# Designing a nanobody against a Runella PqqD family protein

A tyrosine on a beta strand lay at the heart of this site, offering a binder both a ring to lean on and a backbone to pair with. It belonged to the target, a PqqD family protein from Runella.

Target sequence: MDISPTQKFKLSSNQVSSSLDNETIILNHDAGVYYGLDEVGTLVWEQLQQNPATVEELTKVIVEEFDIDESTCENDIKALLKELMDEKLVEPVY

Starting nanobody: QVQLVESGGGLVQAGGSLRLSCAASERLFRNQIMGWFRQAPGKEREFVAAIIGSGSFEDYADSVKGRFTISRDNNKNTISLQMNSLKPEDTAVYYCAALDPADRGRVFRYYPHWGQGTQVTVSS

Residues are numbered sequentially along each chain, not by an antibody scheme. All structures and outcomes here were computed, with nothing measured at the bench.

That tyrosine, the target's Tyr34, met the nanobody's first and third binding loops, CDR1 and CDR3. CDR3 ran alongside the target, hydrogen bonding to the backbone of Tyr34, Gly36 and Asp38, while its arginines reached nearby acidic residues. A script chose substitutions in the nanobody, each time starting from the best so far, the working design.

Design 1. Binding with Ser54 to Gly, Leu99 to Phe and Val107 to Leu was predicted to improve. In CDR3, Leu107 kept the target's Leu37, Glu83 and Leu84 and traded Leu80 for Tyr35, while the binder's Arg106 picked up Leu80. Phe99 stayed against the target's Tyr34, and position 54 in CDR2 made no lasting contact either way. Larger hydrophobic side chains may have fitted more snugly, but none was tested alone. All three substitutions entered the working design.

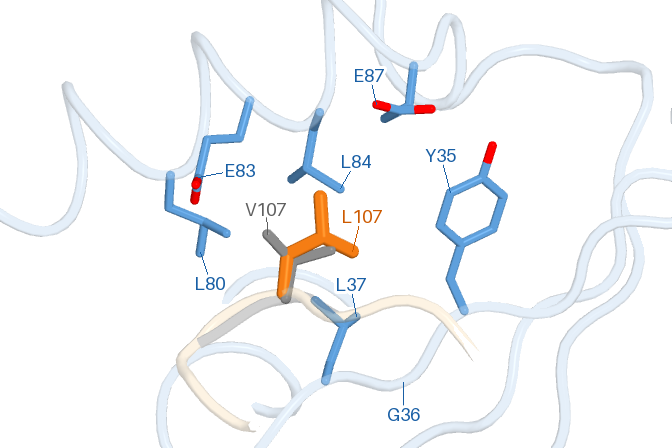
Val107 to Leu, with the old side chain gray, the new one orange and target residues, including Tyr35, Leu37 and Leu84, blue. These views use one predicted model apiece and draw its polar contacts as dashes; the text follows the consensus of the predictions, so the two can differ.

Design 2. Changing Phe99 to Tyr, Gly105 to Glu and Arg109 to Ala sent predicted binding down. Ala109 lost arginine's salt bridge to the target's Glu87 and its contact with Val33. Tyr99 added the target's Ile25, and Glu105 found no steady partner. The nanobody also shifted, separating its Arg106 from Asp38 and Val40. A less positive CDR3 may have suited this acidic surface poorly.

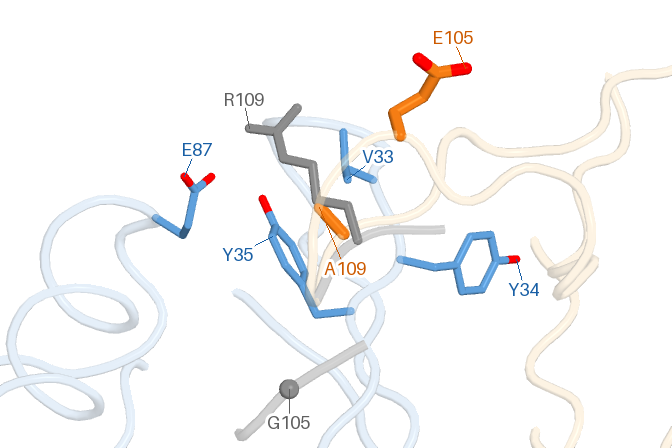
Arg109 to Ala and Gly105 to Glu, with the target's Val33, Tyr35 and Glu87.

Design 3. Phe108 to Leu, in the binder's CDR3, weakened modelled binding. Leucine preserved the backbone hydrogen bond and packing with the target's Gly36 but no longer reached Leu37. Elsewhere, the losses included the binder's Arg104 salt bridge to Glu23. Glycine leaves a strand's surface open, and a flat ring probably covered it better.

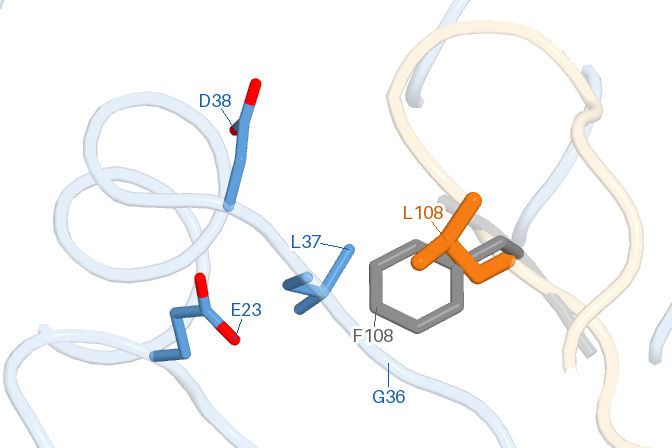
Phe108 to Leu beside the target's Gly36 and Leu37.

Design 4. My read on Phe108 to Tyr, Arg109 to Lys and Tyr110 to Phe was probably no real difference in predicted affinity. Tyr108 added a hydrogen bond to the target's Glu23, Lys109 lost Val33 but still paired with Glu87, and Phe110 retained Tyr34 and Tyr35. Rings stayed rings and the charge stayed positive, which may explain the tie. The working design was unchanged.

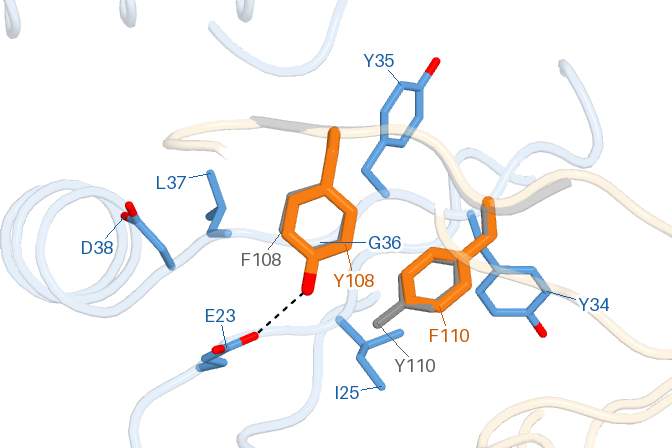
Phe108 to Tyr and Tyr110 to Phe, with the target's Glu23, Tyr34 and Gly36.

Design 5. With Ile33 to Trp, Phe57 to Leu and Tyr110 to Leu, the binder was predicted to grip worse. Bulky Trp33 in CDR1 left the target's Tyr34 for Glu23 and Thr24, and Leu57 in CDR2 moved from Val16 and Ser18 to Leu20 and Asp21. Leu110 added the target's Ile25 and Gly36. With contacts rearranged in every loop, no single substitution could be blamed.

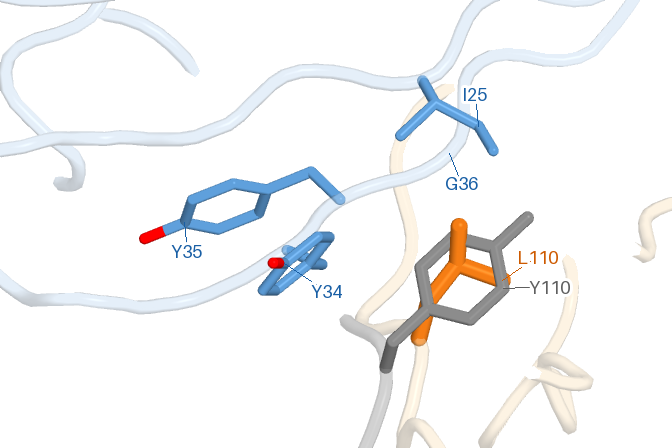
Tyr110 to Leu among the target's Ile25, Tyr34, Tyr35 and Gly36.

Design 6. Computed binding with Phe108 to Thr worsened. The backbone hydrogen bond to the target's Gly36 survived, but packing against Gly36 and Leu37 disappeared. Small, polar threonine apparently could not replace the ring's broad surface.

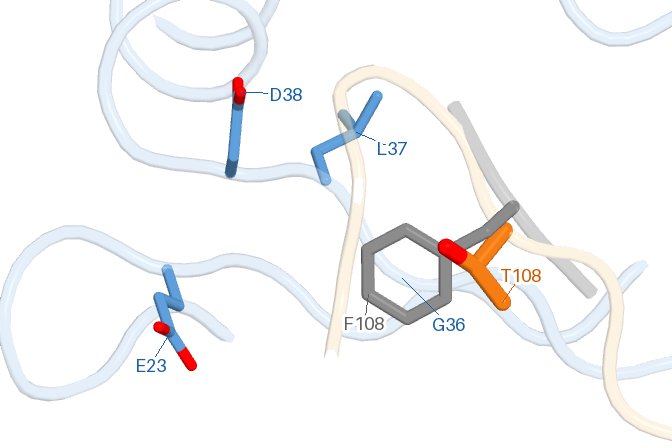
Phe108 to Thr near the target's Gly36 and Leu37.

Design 7. When Arg104 went to Leu, Leu107 to Lys and Phe108 to Tyr, predicted binding stayed put. Position 104 lost its salt bridge to the target's Glu23, Lys107 left the patch around Leu37, and the binder's Arg106 let go of Asp38. The nanobody shifted, making new CDR1 contacts with the target's Val16, Ser17 and Leu20. These may have compensated, though the contacts did not readily explain a tie. Nothing was carried forward.

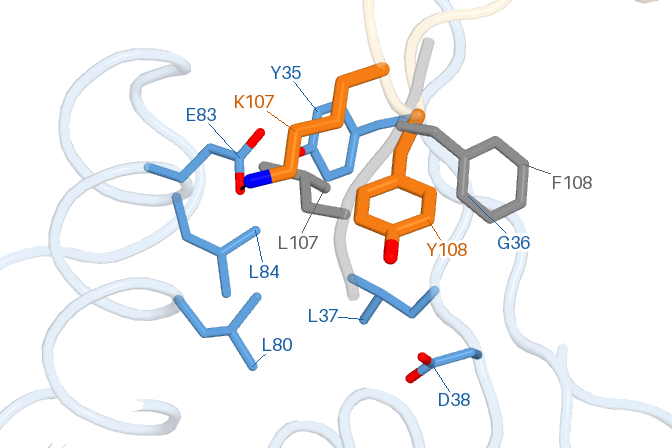
Phe108 to Tyr and Leu107 to Lys, with the target's Tyr35, Leu37 and Leu84.

Design 8. Ile52 to Val, in the binder's CDR2, left modelled binding about as it was. Isoleucine had only grazed the target's Ile25 and Tyr34, and valine still brushed Ile25, so there was probably little to lose. The working design kept isoleucine.

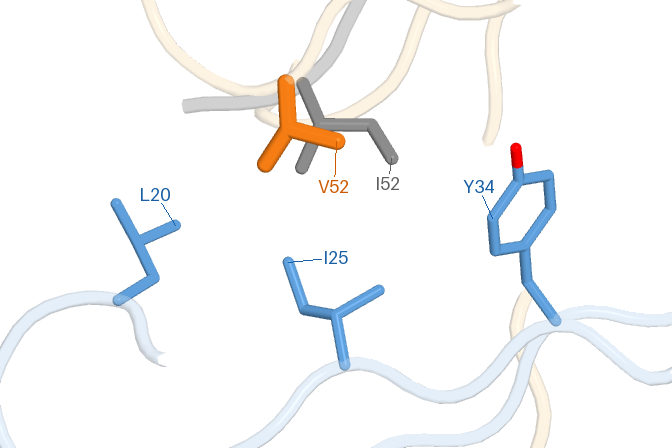
Ile52 to Val near the target's Leu20, Ile25 and Tyr34.

Design 9. For Gln32 to Pro, Arg104 to Lys and Phe108 to Tyr, the likely verdict was no real change in computed affinity. Pro32 in CDR1 kept the target's Leu20 and added Ile25. Lys104, still positive, preserved the salt bridge to the target's Glu23, which also hydrogen bonded with Tyr108. The additions brought no net benefit, and the substitutions were set aside.

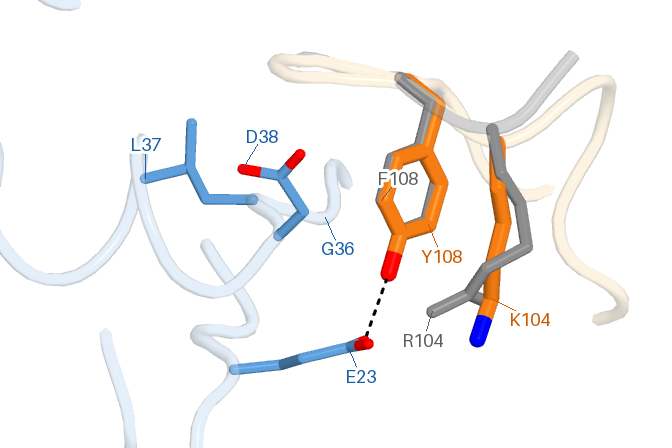
Phe108 to Tyr and Arg104 to Lys, with the target's Glu23 and Gly36.

Design 10. With Gly105 to His, Arg106 to Tyr and Leu107 to Thr, the modelled grip loosened. Arg106 had formed salt bridges with the target's Asp38 and Asp76, and Leu107 had nestled between strand and helix. None of the replacements held a steady contact, and the nanobody moved. Removing charge and hydrophobic bulk together probably unmoored this stretch of CDR3.

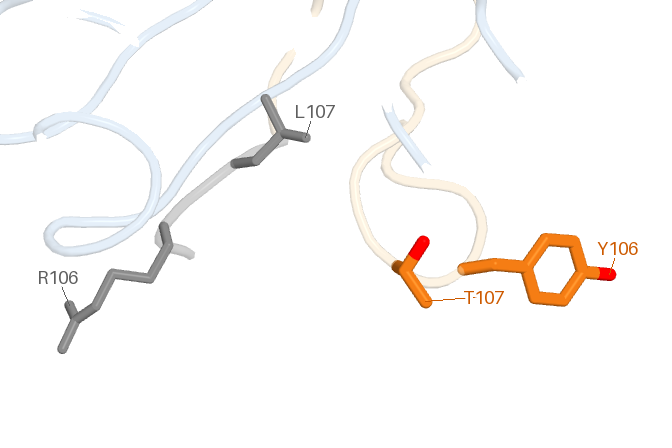
Leu107 to Thr and Arg106 to Tyr, with the old binder overlaid on the new pose.

Design 11. Binding with Tyr110 to Val was predicted to worsen sharply. Tyr110 had rested on the target's Tyr34 and Tyr35, but the variant could not be placed reliably, leaving no new contacts to inspect. Valine may have been too short for this spot.

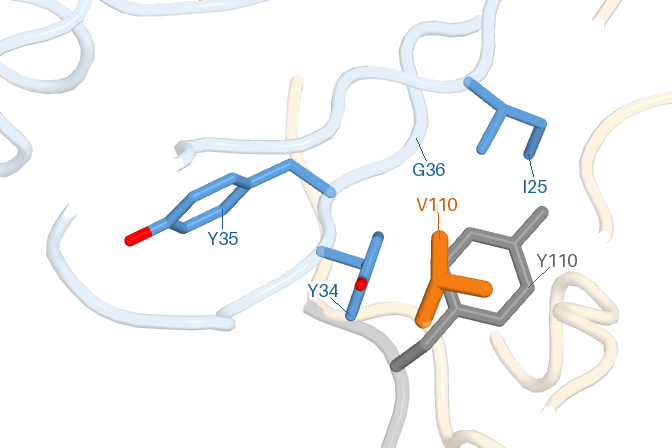
Tyr110 to Val, with the target's Ile25, Tyr34 and Tyr35.

Design 12. Changing Tyr110 to Arg lowered predicted binding. Arginine maintained the backbone hydrogen bond to the target's Tyr34 but gave up packing against Tyr34 and Tyr35. A flexible, charged side chain seemed a poor match for that aromatic surface.

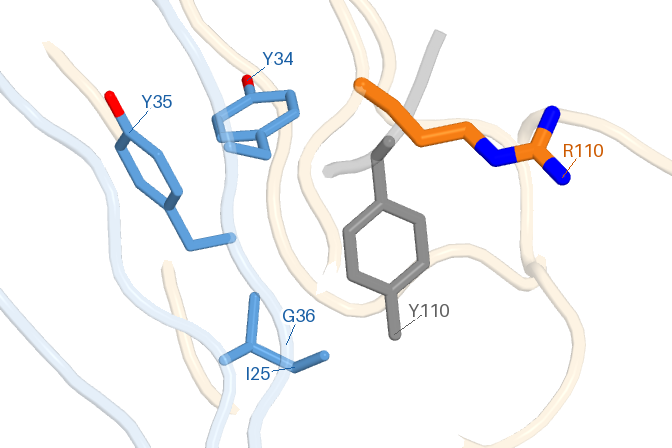
Tyr110 to Arg beside the target's Tyr34 and Tyr35.

Design 13. Ile52 to Pro, Phe108 to Ile and Tyr110 to Trp greatly weakened computed binding. No trustworthy arrangement of the complex emerged, so the cause remained open. Proline might have distorted CDR2, isoleucine removed the ring over the target's Gly36, and tryptophan might have crowded its Tyr34.

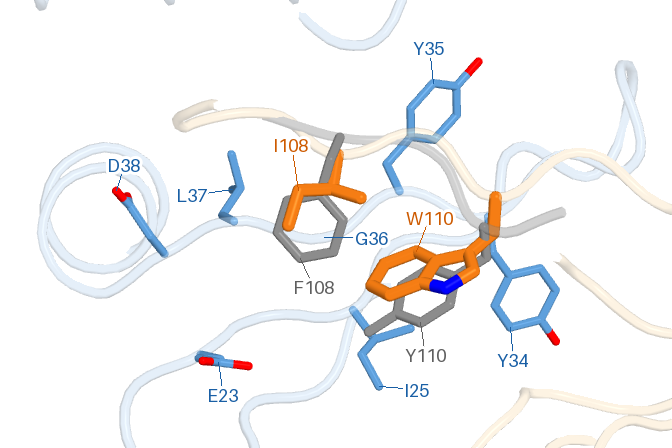
Tyr110 to Trp and Phe108 to Ile, with the target's Tyr34, Gly36 and Leu37.

Design 14. My read on Tyr110 to Leu alone was a probable gain in predicted affinity. Leucine kept the backbone bond and the packing on the target's Tyr34 and Tyr35, and also reached Ile25. The binder's Ile33, framework Phe37 and Ile52 gained contacts with Leu20, Tyr34 and Leu27, respectively. A compact hydrophobic side chain may have let the surfaces settle closer, a benefit apparently masked by its companions in design 5. Leu110 joined the working design.

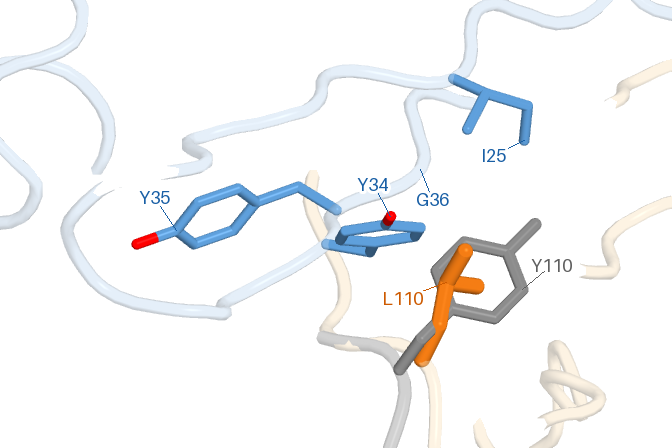
Tyr110 to Leu, with the target's Ile25, Tyr34 and Tyr35.

Design 15. With Ile33 to Val, the binder was expected to grip far worse. This CDR1 position kept the target's Ile25 but exchanged Leu20 for Tyr34, while the binder's Phe37 lost Tyr34. Isoleucine's extra carbon may have supported the close fit, although these modest changes did not explain so large a drop.

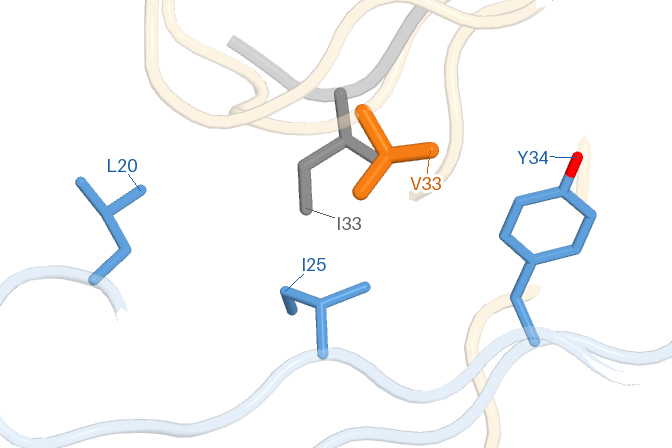
Ile33 to Val among the target's Leu20, Ile25 and Tyr34.

Design 16. Predicted binding with Phe108 to Trp worsened. Tryptophan retained the contacts with the target's Gly36 and Leu37 and added Glu23 and Asp38, so lost contacts were no explanation. Perhaps the larger ring crowded those acidic groups or screened them from water.

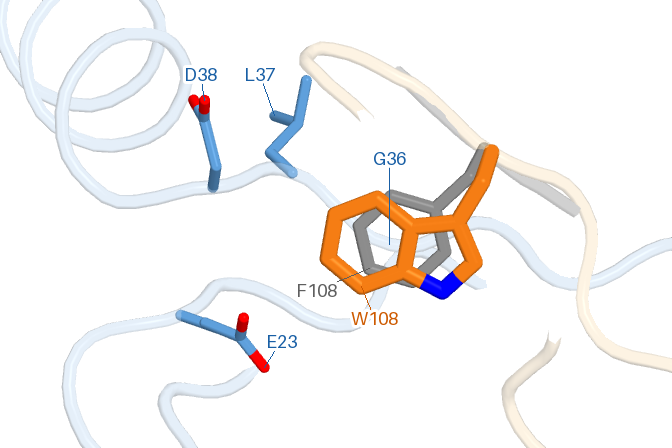
Phe108 to Trp, with the target's Glu23, Gly36, Leu37 and Asp38.

Design 17. When Leu110 went to Phe, computed binding fell. The ring held the target's Tyr34 and Tyr35 but lost Ile25, and the contacts gained by the binder's Ile33, Phe37 and Ile52 in design 14 vanished. This suggested that leucine's advantage over tyrosine came from its shape more than from shedding a hydroxyl.

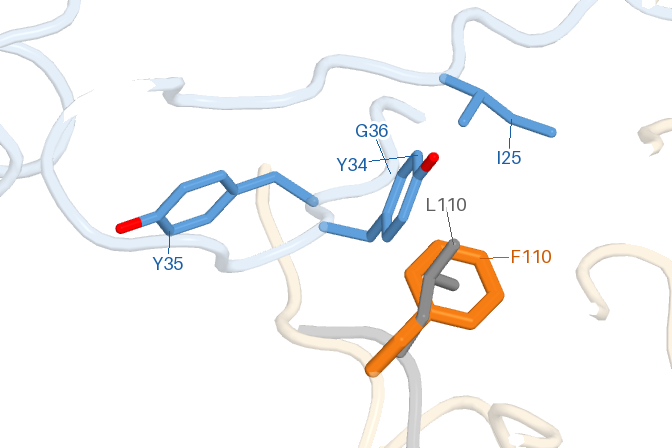
Leu110 to Phe beside the target's Ile25, Tyr34 and Tyr35.

Design 18. Asp59 to Thr, Arg106 to Val and Phe108 to Met probably meant a large loss in predicted affinity. Asp59 in CDR2 had hydrogen bonded to the target's His29, Arg106 had paired with Asp38 and Asp76, and Phe108 had covered Gly36. The variant had no dependable placement, so the effects of replacing each could not be separated.

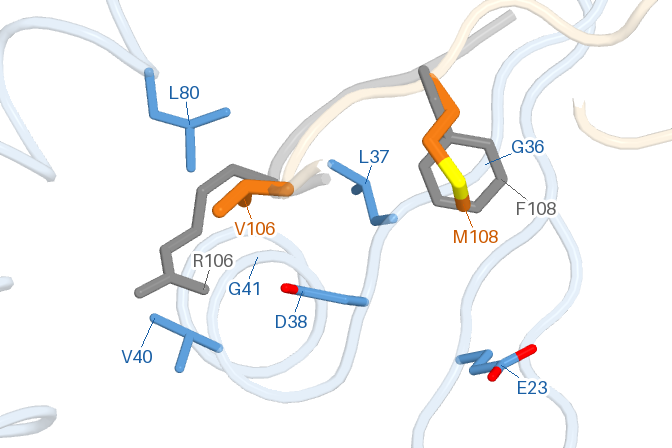
Arg106 to Val and Phe108 to Met, with the target's Gly36, Asp38 and Val40.

The best overall was design 14, carrying Ser54 to Gly, Leu99 to Phe, Val107 to Leu and Tyr110 to Leu. Its predicted binding was far better than the starting nanobody's, with moderate confidence in the modelled interface.

Final sequence: QVQLVESGGGLVQAGGSLRLSCAASERLFRNQIMGWFRQAPGKEREFVAAIIGGGSFEDYADSVKGRFTISRDNNKNTISLQMNSLKPEDTAVYYCAAFDPADRGRLFRLYPHWGQGTQVTVSS

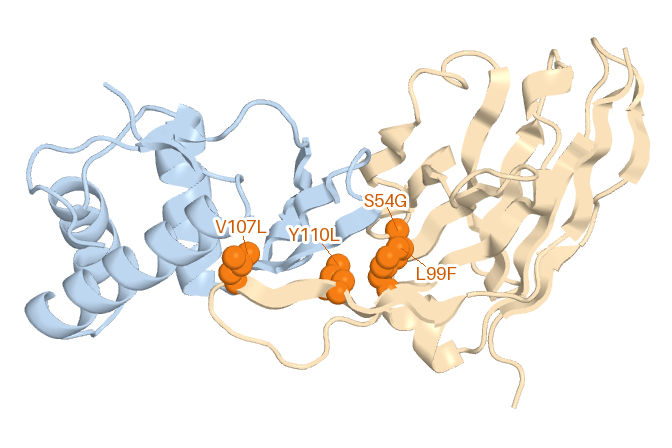
The final complex, with the target pale blue, the binder pale orange and side chains that differ from the start as orange spheres.

The predictions favored a CDR3 whose positions 106, 108 and 110 paired with the backbone of the target's Asp38, Gly36 and Tyr34. At binder position 110 they preferred leucine to short valine, charged arginine or a ring. At 108 they preferred phenylalanine to leucine, threonine or tryptophan, with tyrosine tolerated in combinations. In CDR1, they strongly favored isoleucine over valine at 33, against the target's Leu20 and Ile25.

Around that core, the favored binder set Leu107 against the target's Leu37 and Leu84, and positive side chains at 104, 106 and 109 opposite its acidic residues. That evidence was softer, since these positions changed only in groups and design 7 shed several such contacts at no clear cost. The clearest things to avoid were trimming the hydrophobic core too far and assuming that a bigger side chain, or an extra contact, would raise predicted affinity.